The binder covers a patch of Fusobacterium thioredoxin that takes in the active-site stretch around W31, C32 and P34, the loop from I70 to P74, and the nearby D59, G90 and L91. It is a nanobody, and each candidate below is compared with the incumbent, the best design up to that point. All structures and binding effects here are computed predictions, not measurements.

Target sequence: MSSLINLNEITFKEEVINNKGIVIVDFWAEWCGPCKVLAPILEEISEEGKVKIYKVNVDENPSLAGQFGIKSIPTMVVFENGIRVDQVVGLRPKEEIKEKLAAY

Starting nanobody: QVQLVESGGGLVQAGGSLRLSCAASGFTSPIAAMHWYRQAPGKEREWVAAIRVADGSTHYADSVKGRFTISRDNAKNTVYLQMNSLKPEDTAVYYCNVGALVSPYGVELYWGQGTQVTVSS

Backbone model:
Amino acid sequence: MSSLINLNEITFKEEVINNKGIVIVDFWAEWCGPCKVLAPILEEISEEGKVKIYKVNVDENPSLAGQFGIKSIPTMVVFENGIRVDQVVGLRPKEEIKEKLAAY
Amino acid sequence: QVQLVESGGGLVQAGGSLRLSCAASGFTSPIAAMHWYRQAPGKEREWVAAIRVADGSTHYADSVKGRFTISRDNAKNTVYLQMNSLKPEDTAVYYCNVGALVSPYGVELYWGQGTQVTVSS
């Protein structure tokens, strides 16, 4: 069970596009085993308070997934000032994700 | 090599029925889920239905619940969409989508080419 907020197209605009900081969006699906393993890892990272992390369910939001060219899941897309600046594809260990995010 | 081939689309009167098929071949990794999506002219692609391979559970978009049924033939790696009580707003290109577990770290998404469904009033 994830405490991270799932976005739709409207809340994506508000929380990601209009955000002036660093935001991570995890693209996932209920049927995706590696996605479910990643979720608690992202919850731990989010609780450390340095980055905002949201989720987008690709079944519920195929247009958003298509807009960002999501070809595999999980995929974490990094946004800075509403602009995609990086991505991490696939399940990764917590420390690898944190090292990637430390650059922002 | 991976192929997804949709068939069964066509022209049908409102209130009618169609059965779509998507034959999946060439997968060397386990298929985790199979889906149907659709895209009407001038609109964004939308999800329609899903079936999970592991337990056979099904999910549907609200707009098609009670009218559409997704099913799968395990022996043939084929997913079907039975569409009943069709309405003009169901007119769209219907796409098959398959998620395959290509590693313990990720699922790859594969798309078919689509099949046209046109519902006349």

Residues are numbered sequentially along each chain, with no antibody scheme. Swaps are always in the binder.

## Candidate 1: L101Y

In the presence of L101Y, predicted binding appears essentially unaffected. The swap puts an aromatic ring into CDR3, the third binding loop. Neither this candidate nor the starting design settles into a reliable pose, so there are no contacts to compare. The start remains the incumbent.

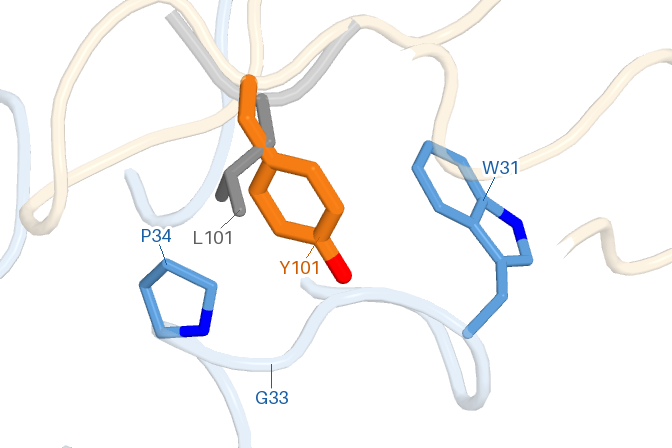
L101Y near target W31, G33 and P34, with the old side chain gray, the new one orange and target residues blue. Each close-up shows one of several predicted models, with close polar atoms joined by dashes; the text counts only contacts that most of the models share.

## Candidate 2: L109G

With L109G, predicted affinity falls. Glycine removes a hydrophobic CDR3 side chain and loosens the backbone. Either could matter, but the pose is too uncertain to say.

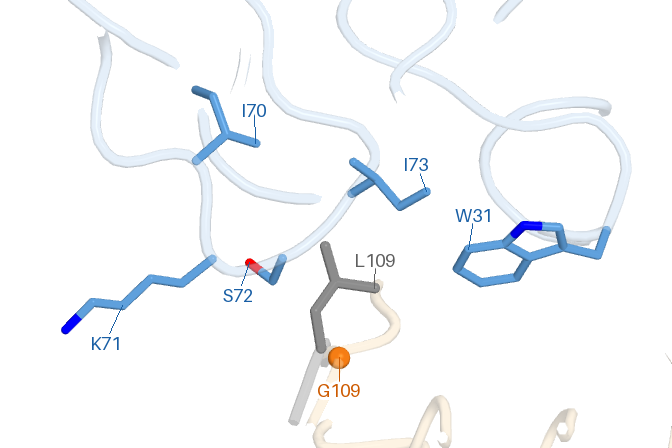
L109G beside target W31 and I70 to I73.

## Candidate 3: H35Y

Carrying H35Y, the binder is predicted to interact more weakly than the incumbent. Tyrosine may be too large for this CDR1 position, though no dependable pose supports that guess.

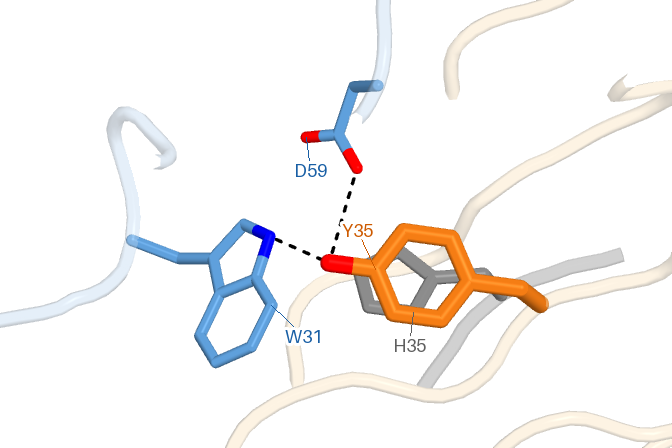
H35Y with target W31 and D59.

## Candidate 4: Y105F

In the Y105F variant, predicted recognition about equals the incumbent's, and the swap is left behind. Placement is still unresolved, but the hydroxyl of this CDR3 tyrosine seems dispensable.

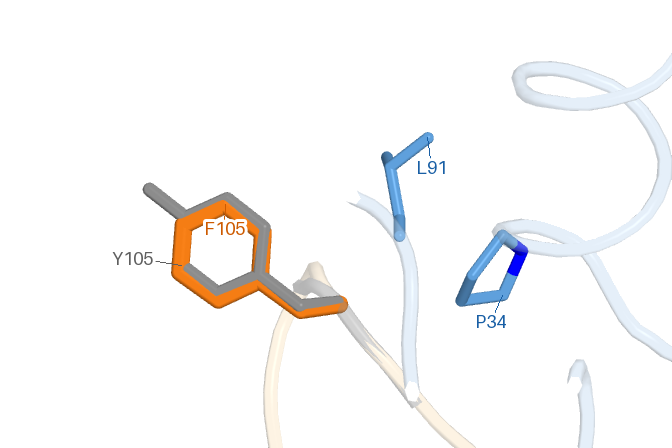
Y105F near target P34 and L91.

## Candidate 5: P104S

Versus the incumbent, P104S is expected to be the weaker binder. There is no trustworthy pose to consult, but proline restricts the backbone, and serine may leave CDR3 too floppy.

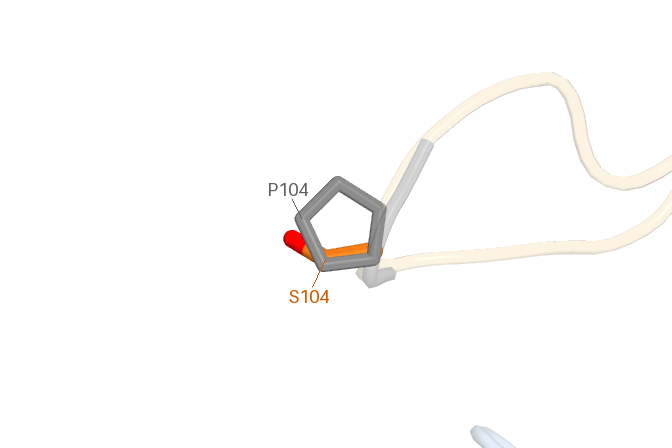
P104S, with no target residue near enough to draw.

## Candidate 6: P104V

With the incumbent as the baseline, P104V lowers predicted affinity, again without a settled pose. Hydrophobic valine fails to replace proline just as polar serine does, which points toward loop shape.

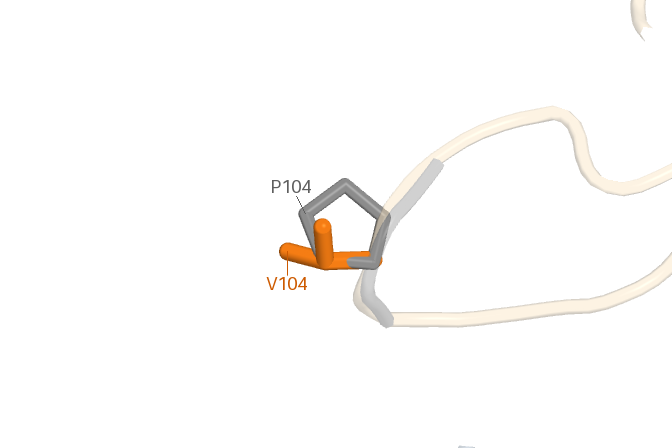
P104V, with the target too distant to draw.

## Candidate 7: L109D

In the presence of L109D, modelled binding appears diminished. Contacts cannot be assigned, but aspartate trades a greasy side chain for a charge that would be costly to bury.

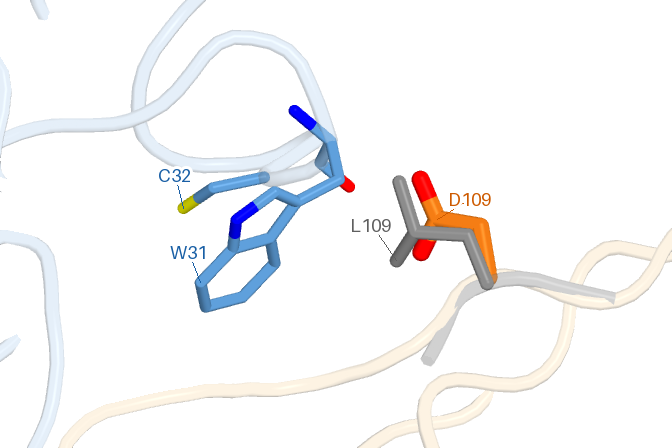
L109D near target W31 and C32, with the old binder laid onto the new pose.

## Candidate 8: L109Q

With L109Q, computed affinity drops, and the pose stays uncertain. Glutamine is neutral and close to leucine in size. Together with glycine and aspartate, it suggests that position 109 needs hydrophobic bulk.

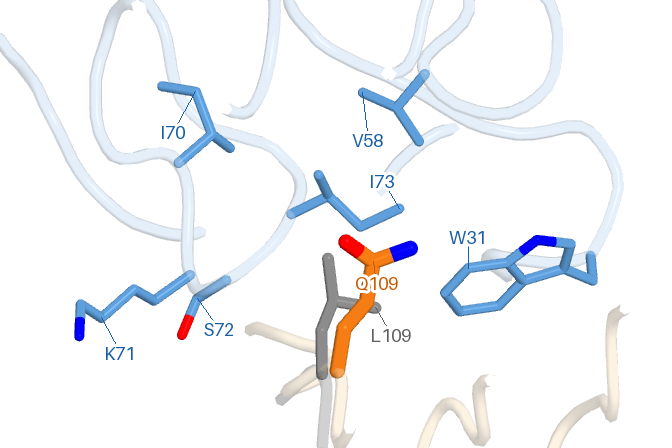
L109Q among target W31, V58 and I70 to I73.

## Candidate 9: G99S+Y105N

Carrying G99S+Y105N, the binder forms a weaker predicted interaction. Both swaps put small polar side chains into CDR3. Their effects cannot be separated and no clear pose emerges, so the starting design stays in place.

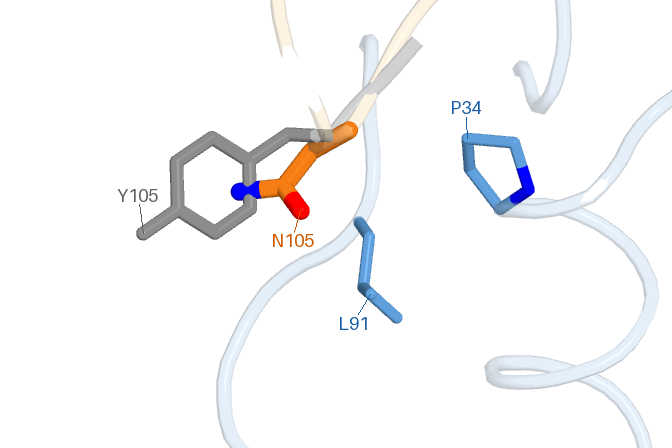
The Y105N swap near target P34 and L91.

## Candidate 10: G106V+L109F

In the G106V+L109F variant, predicted recognition is greatly improved, and the binder takes up a well-defined pose. In CDR3, V106 rests against target G90. F109 lies against target W31, K71, S72 and I73, and its backbone hydrogen-bonds to that of K71.

Valine may stiffen the loop while covering the exposed backbone at G90, and phenylalanine plausibly suits the hydrophobic W31 and I73. The swaps arrive together, so neither can claim the gain alone. Both pass into the new incumbent.

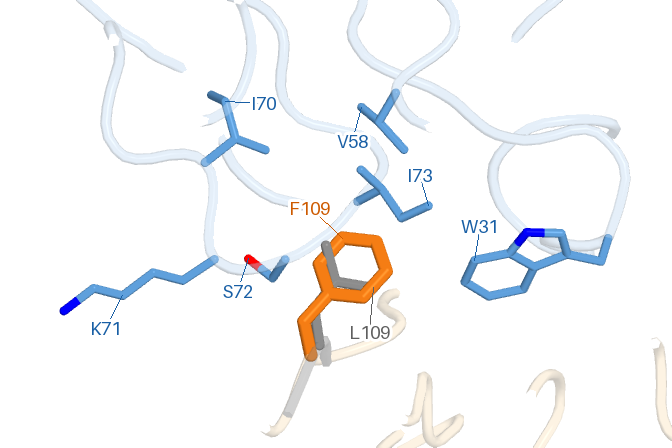
The L109F swap against target W31, V58 and I70 to I73.

## Candidate 11: A32M+G99S

Versus the incumbent, A32M+G99S is predicted to bind more weakly. In CDR1, M32 touches target W31 just as alanine does, while S99 presses on that ring where glycine only grazes it. Binder F109 gains target I70, but binder R52 loses target E30. Crowding around W31 is a possible cause, and neither swap is kept.

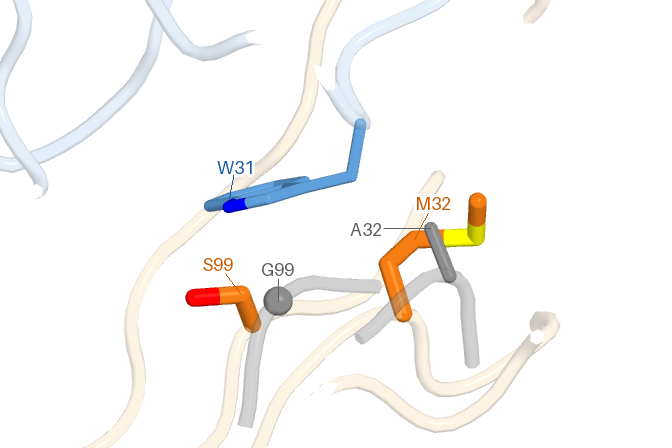
A32M+G99S around target W31.

## Candidate 12: V107M

With the incumbent as the baseline, V107M sharply lowers predicted affinity. The CDR3 valine nestles against target W31, C32 and I73 and makes a backbone hydrogen bond to I73. With methionine, the binder no longer has a reliable pose. The long, flexible side chain probably cannot fit where compact valine sits.

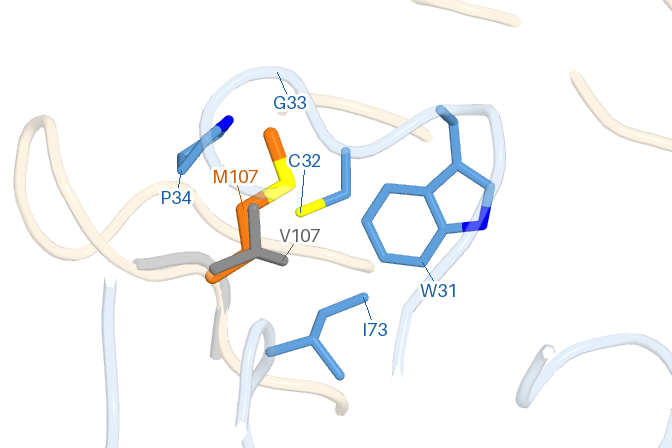
V107M beside target W31 to P34 and I73.

## Candidate 13: P104V

In the presence of P104V, now on the G106V+L109F background, predicted binding again appears diminished. Proline and valine both merely brush target P34 and L91, so contacts do not explain the loss. A role for proline in shaping CDR3 would fit every result at this position.

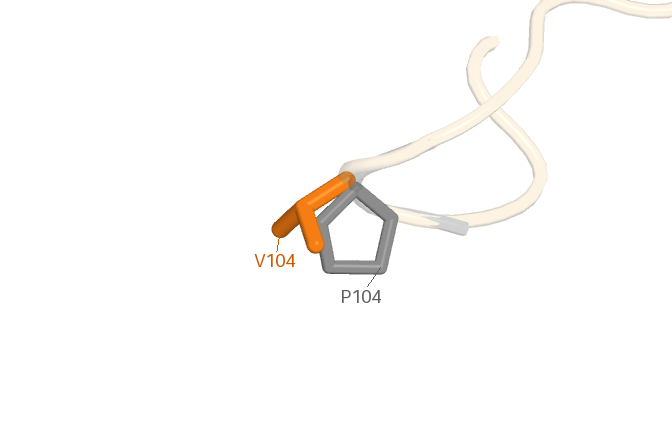
P104V, with no target residue within drawing range.

## Candidate 14: R52Y

With R52Y, predicted affinity rises sharply. In CDR2, tyrosine keeps arginine's contacts with target E30 and W31 and adds a hydrogen bond to target D59. Binder H35 also bonds to D59, while binder V107 slips off target C32.

Arginine might look the natural partner for an acidic patch, but a rigid ring with a hydroxyl seems better able to serve both the tryptophan and the aspartate. This becomes the incumbent.

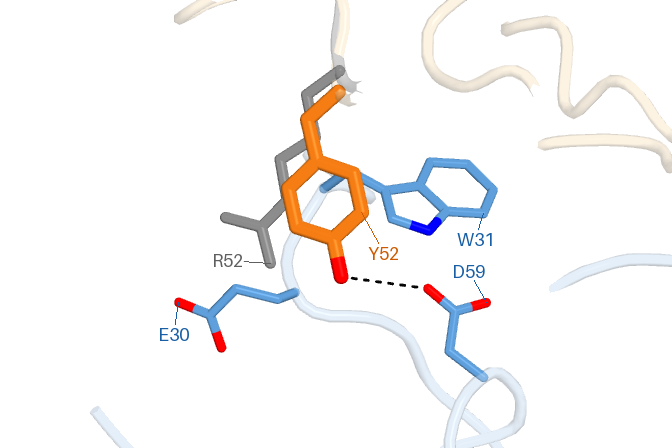
R52Y with target E30, W31 and D59.

## Candidate 15: F109L

Carrying F109L, which restores the original leucine, the binder forms a stronger predicted interaction. Leucine gives up target V58 and S72 but keeps W31, K71, I73 and the backbone bond to K71. Binder V107 now reaches target C32 and P34, and framework Y37 bonds to target D59 as H35 lets go.

The smaller side chain may let its neighbours seat better. Phenylalanine is unnecessary on this background, hinting that G106V mattered in the earlier pair. The new incumbent carries R52Y+G106V.

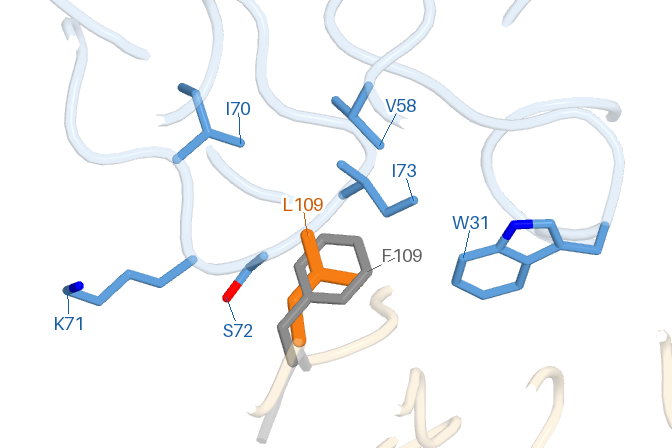
F109L against target W31, V58 and I70 to I73.

## Candidate 16: Y52I+V107I

In the Y52I+V107I variant, predicted recognition is much poorer. I52 keeps target W31 but loses E30. I107 holds target W31, C32 and I73, backbone bond included, but loses P34. Removing the tyrosine and enlarging the valine could each hurt, and this pair cannot apportion the blame.

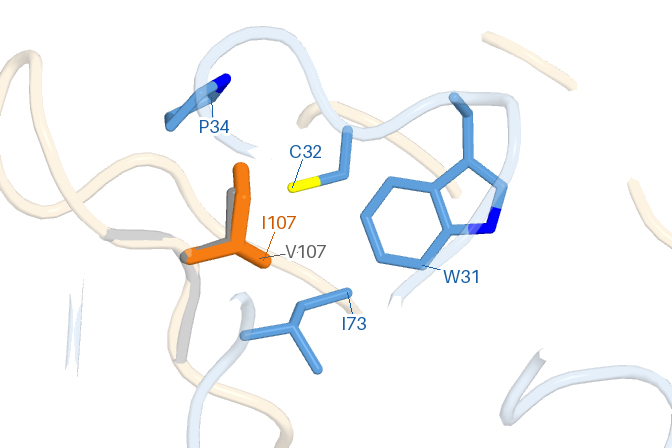
The V107I swap among target W31, C32, P34 and I73.

## Candidate 17: Y105S

Versus the incumbent, Y105S is predicted to be about as good a binder, and it is not adopted. Like tyrosine, serine touches target L91 and bonds to it backbone to backbone, a link that needs no ring. Binder E44 loses its packing against target S63, and binder V106 against target G90, at no evident cost.

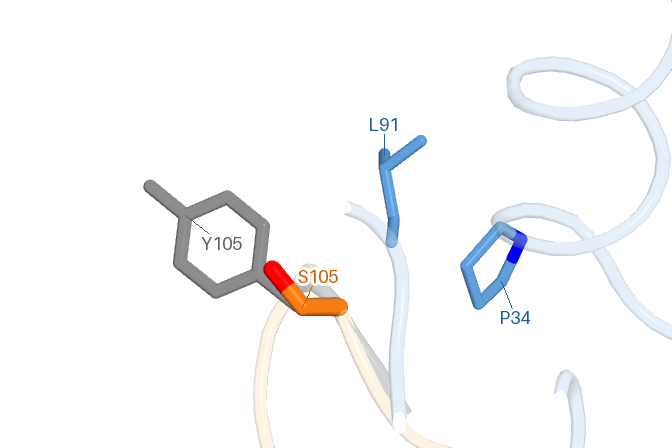
Y105S next to target P34 and L91.

## Candidate 18: Y105I

With the incumbent as the baseline, Y105I leaves predicted affinity roughly level and is not kept. The packing and backbone bond with target L91 persist, though binder V107 loses target P34. Position 105 appears to work mainly through its main chain.

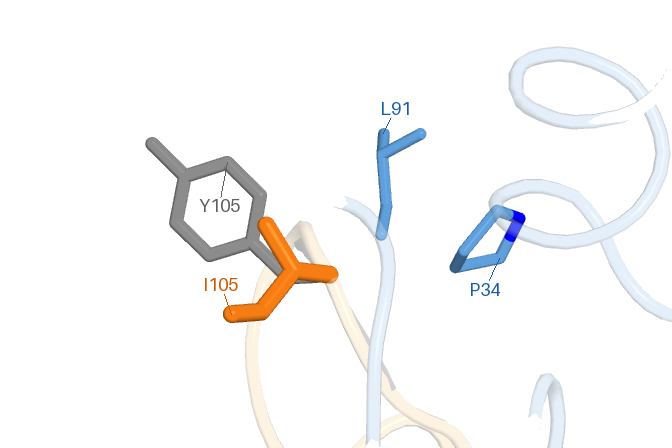
Y105I alongside target P34 and L91.

## Candidate 19: A33F+Y105Q

In the presence of A33F+Y105Q, predicted binding appears greatly diminished. In the incumbent, A33 of CDR1 sits against target W31 and Y105 holds target L91, but this candidate has no dependable pose. Given the tolerance at 105, a clash from the large phenylalanine is the likelier cause, although neither swap is tested alone.

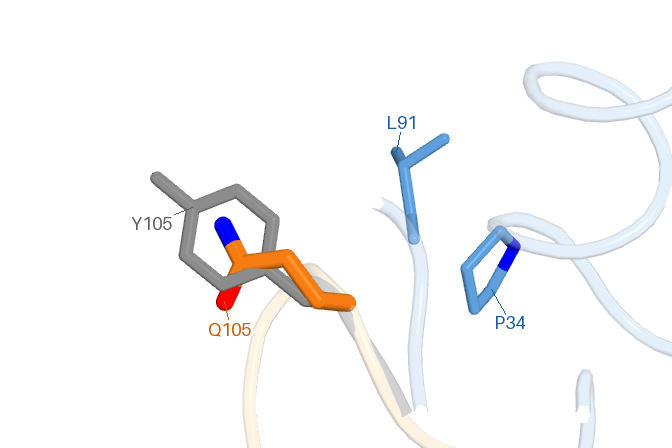
The Y105Q swap near target P34 and L91.

## What this target wants

The overall best is candidate 15, which differs from the start only by R52Y+G106V. It has a confidently modelled interface and is predicted to bind far better.

Final nanobody: QVQLVESGGGLVQAGGSLRLSCAASGFTSPIAAMHWYRQAPGKEREWVAAIYVADGSTHYADSVKGRFTISRDNAKNTVYLQMNSLKPEDTAVYYCNVGALVSPYVVELYWGQGTQVTVSS

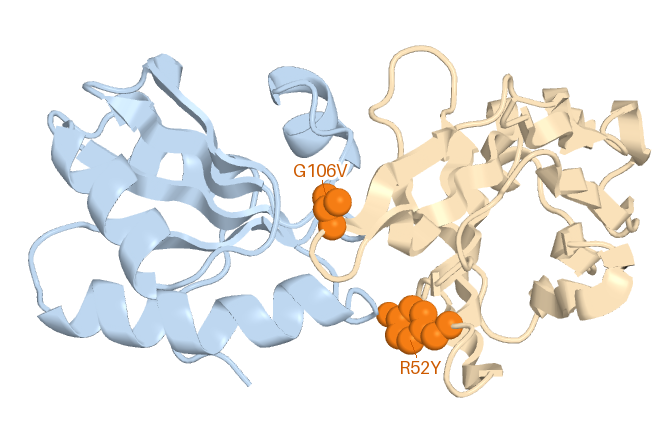
The final complex, with the target pale blue, the binder pale orange and side chains that differ from the start as orange spheres.

The predictions favor a close fit around target W31, which meets binder A32, A33, H35, Y52, V107 and L109. They prefer tyrosine to arginine at 52, compact valine at 107 and leucine at 109. Valine at 106 accompanies every well-defined pose, and proline at 104 seems to support the loop.

They also favor a CDR3 whose backbone bonds to the target, with 105 pairing with L91, 107 with I73 and 109 with K71. The side chain at 105 has latitude, accepting serine or isoleucine. Toward the edge, binder L101 meets target P34, and framework Y37 and E44 hydrogen-bond to target D59 and S63, though E44 lies near the like charge of target E9.

The changes to avoid, by these predictions, are glycine or polar residues at 109, methionine at 107, tyrosine at 35 and replacing P104. Extra bulk at 32, 33 or 99 also looks risky, though that evidence comes only from paired swaps.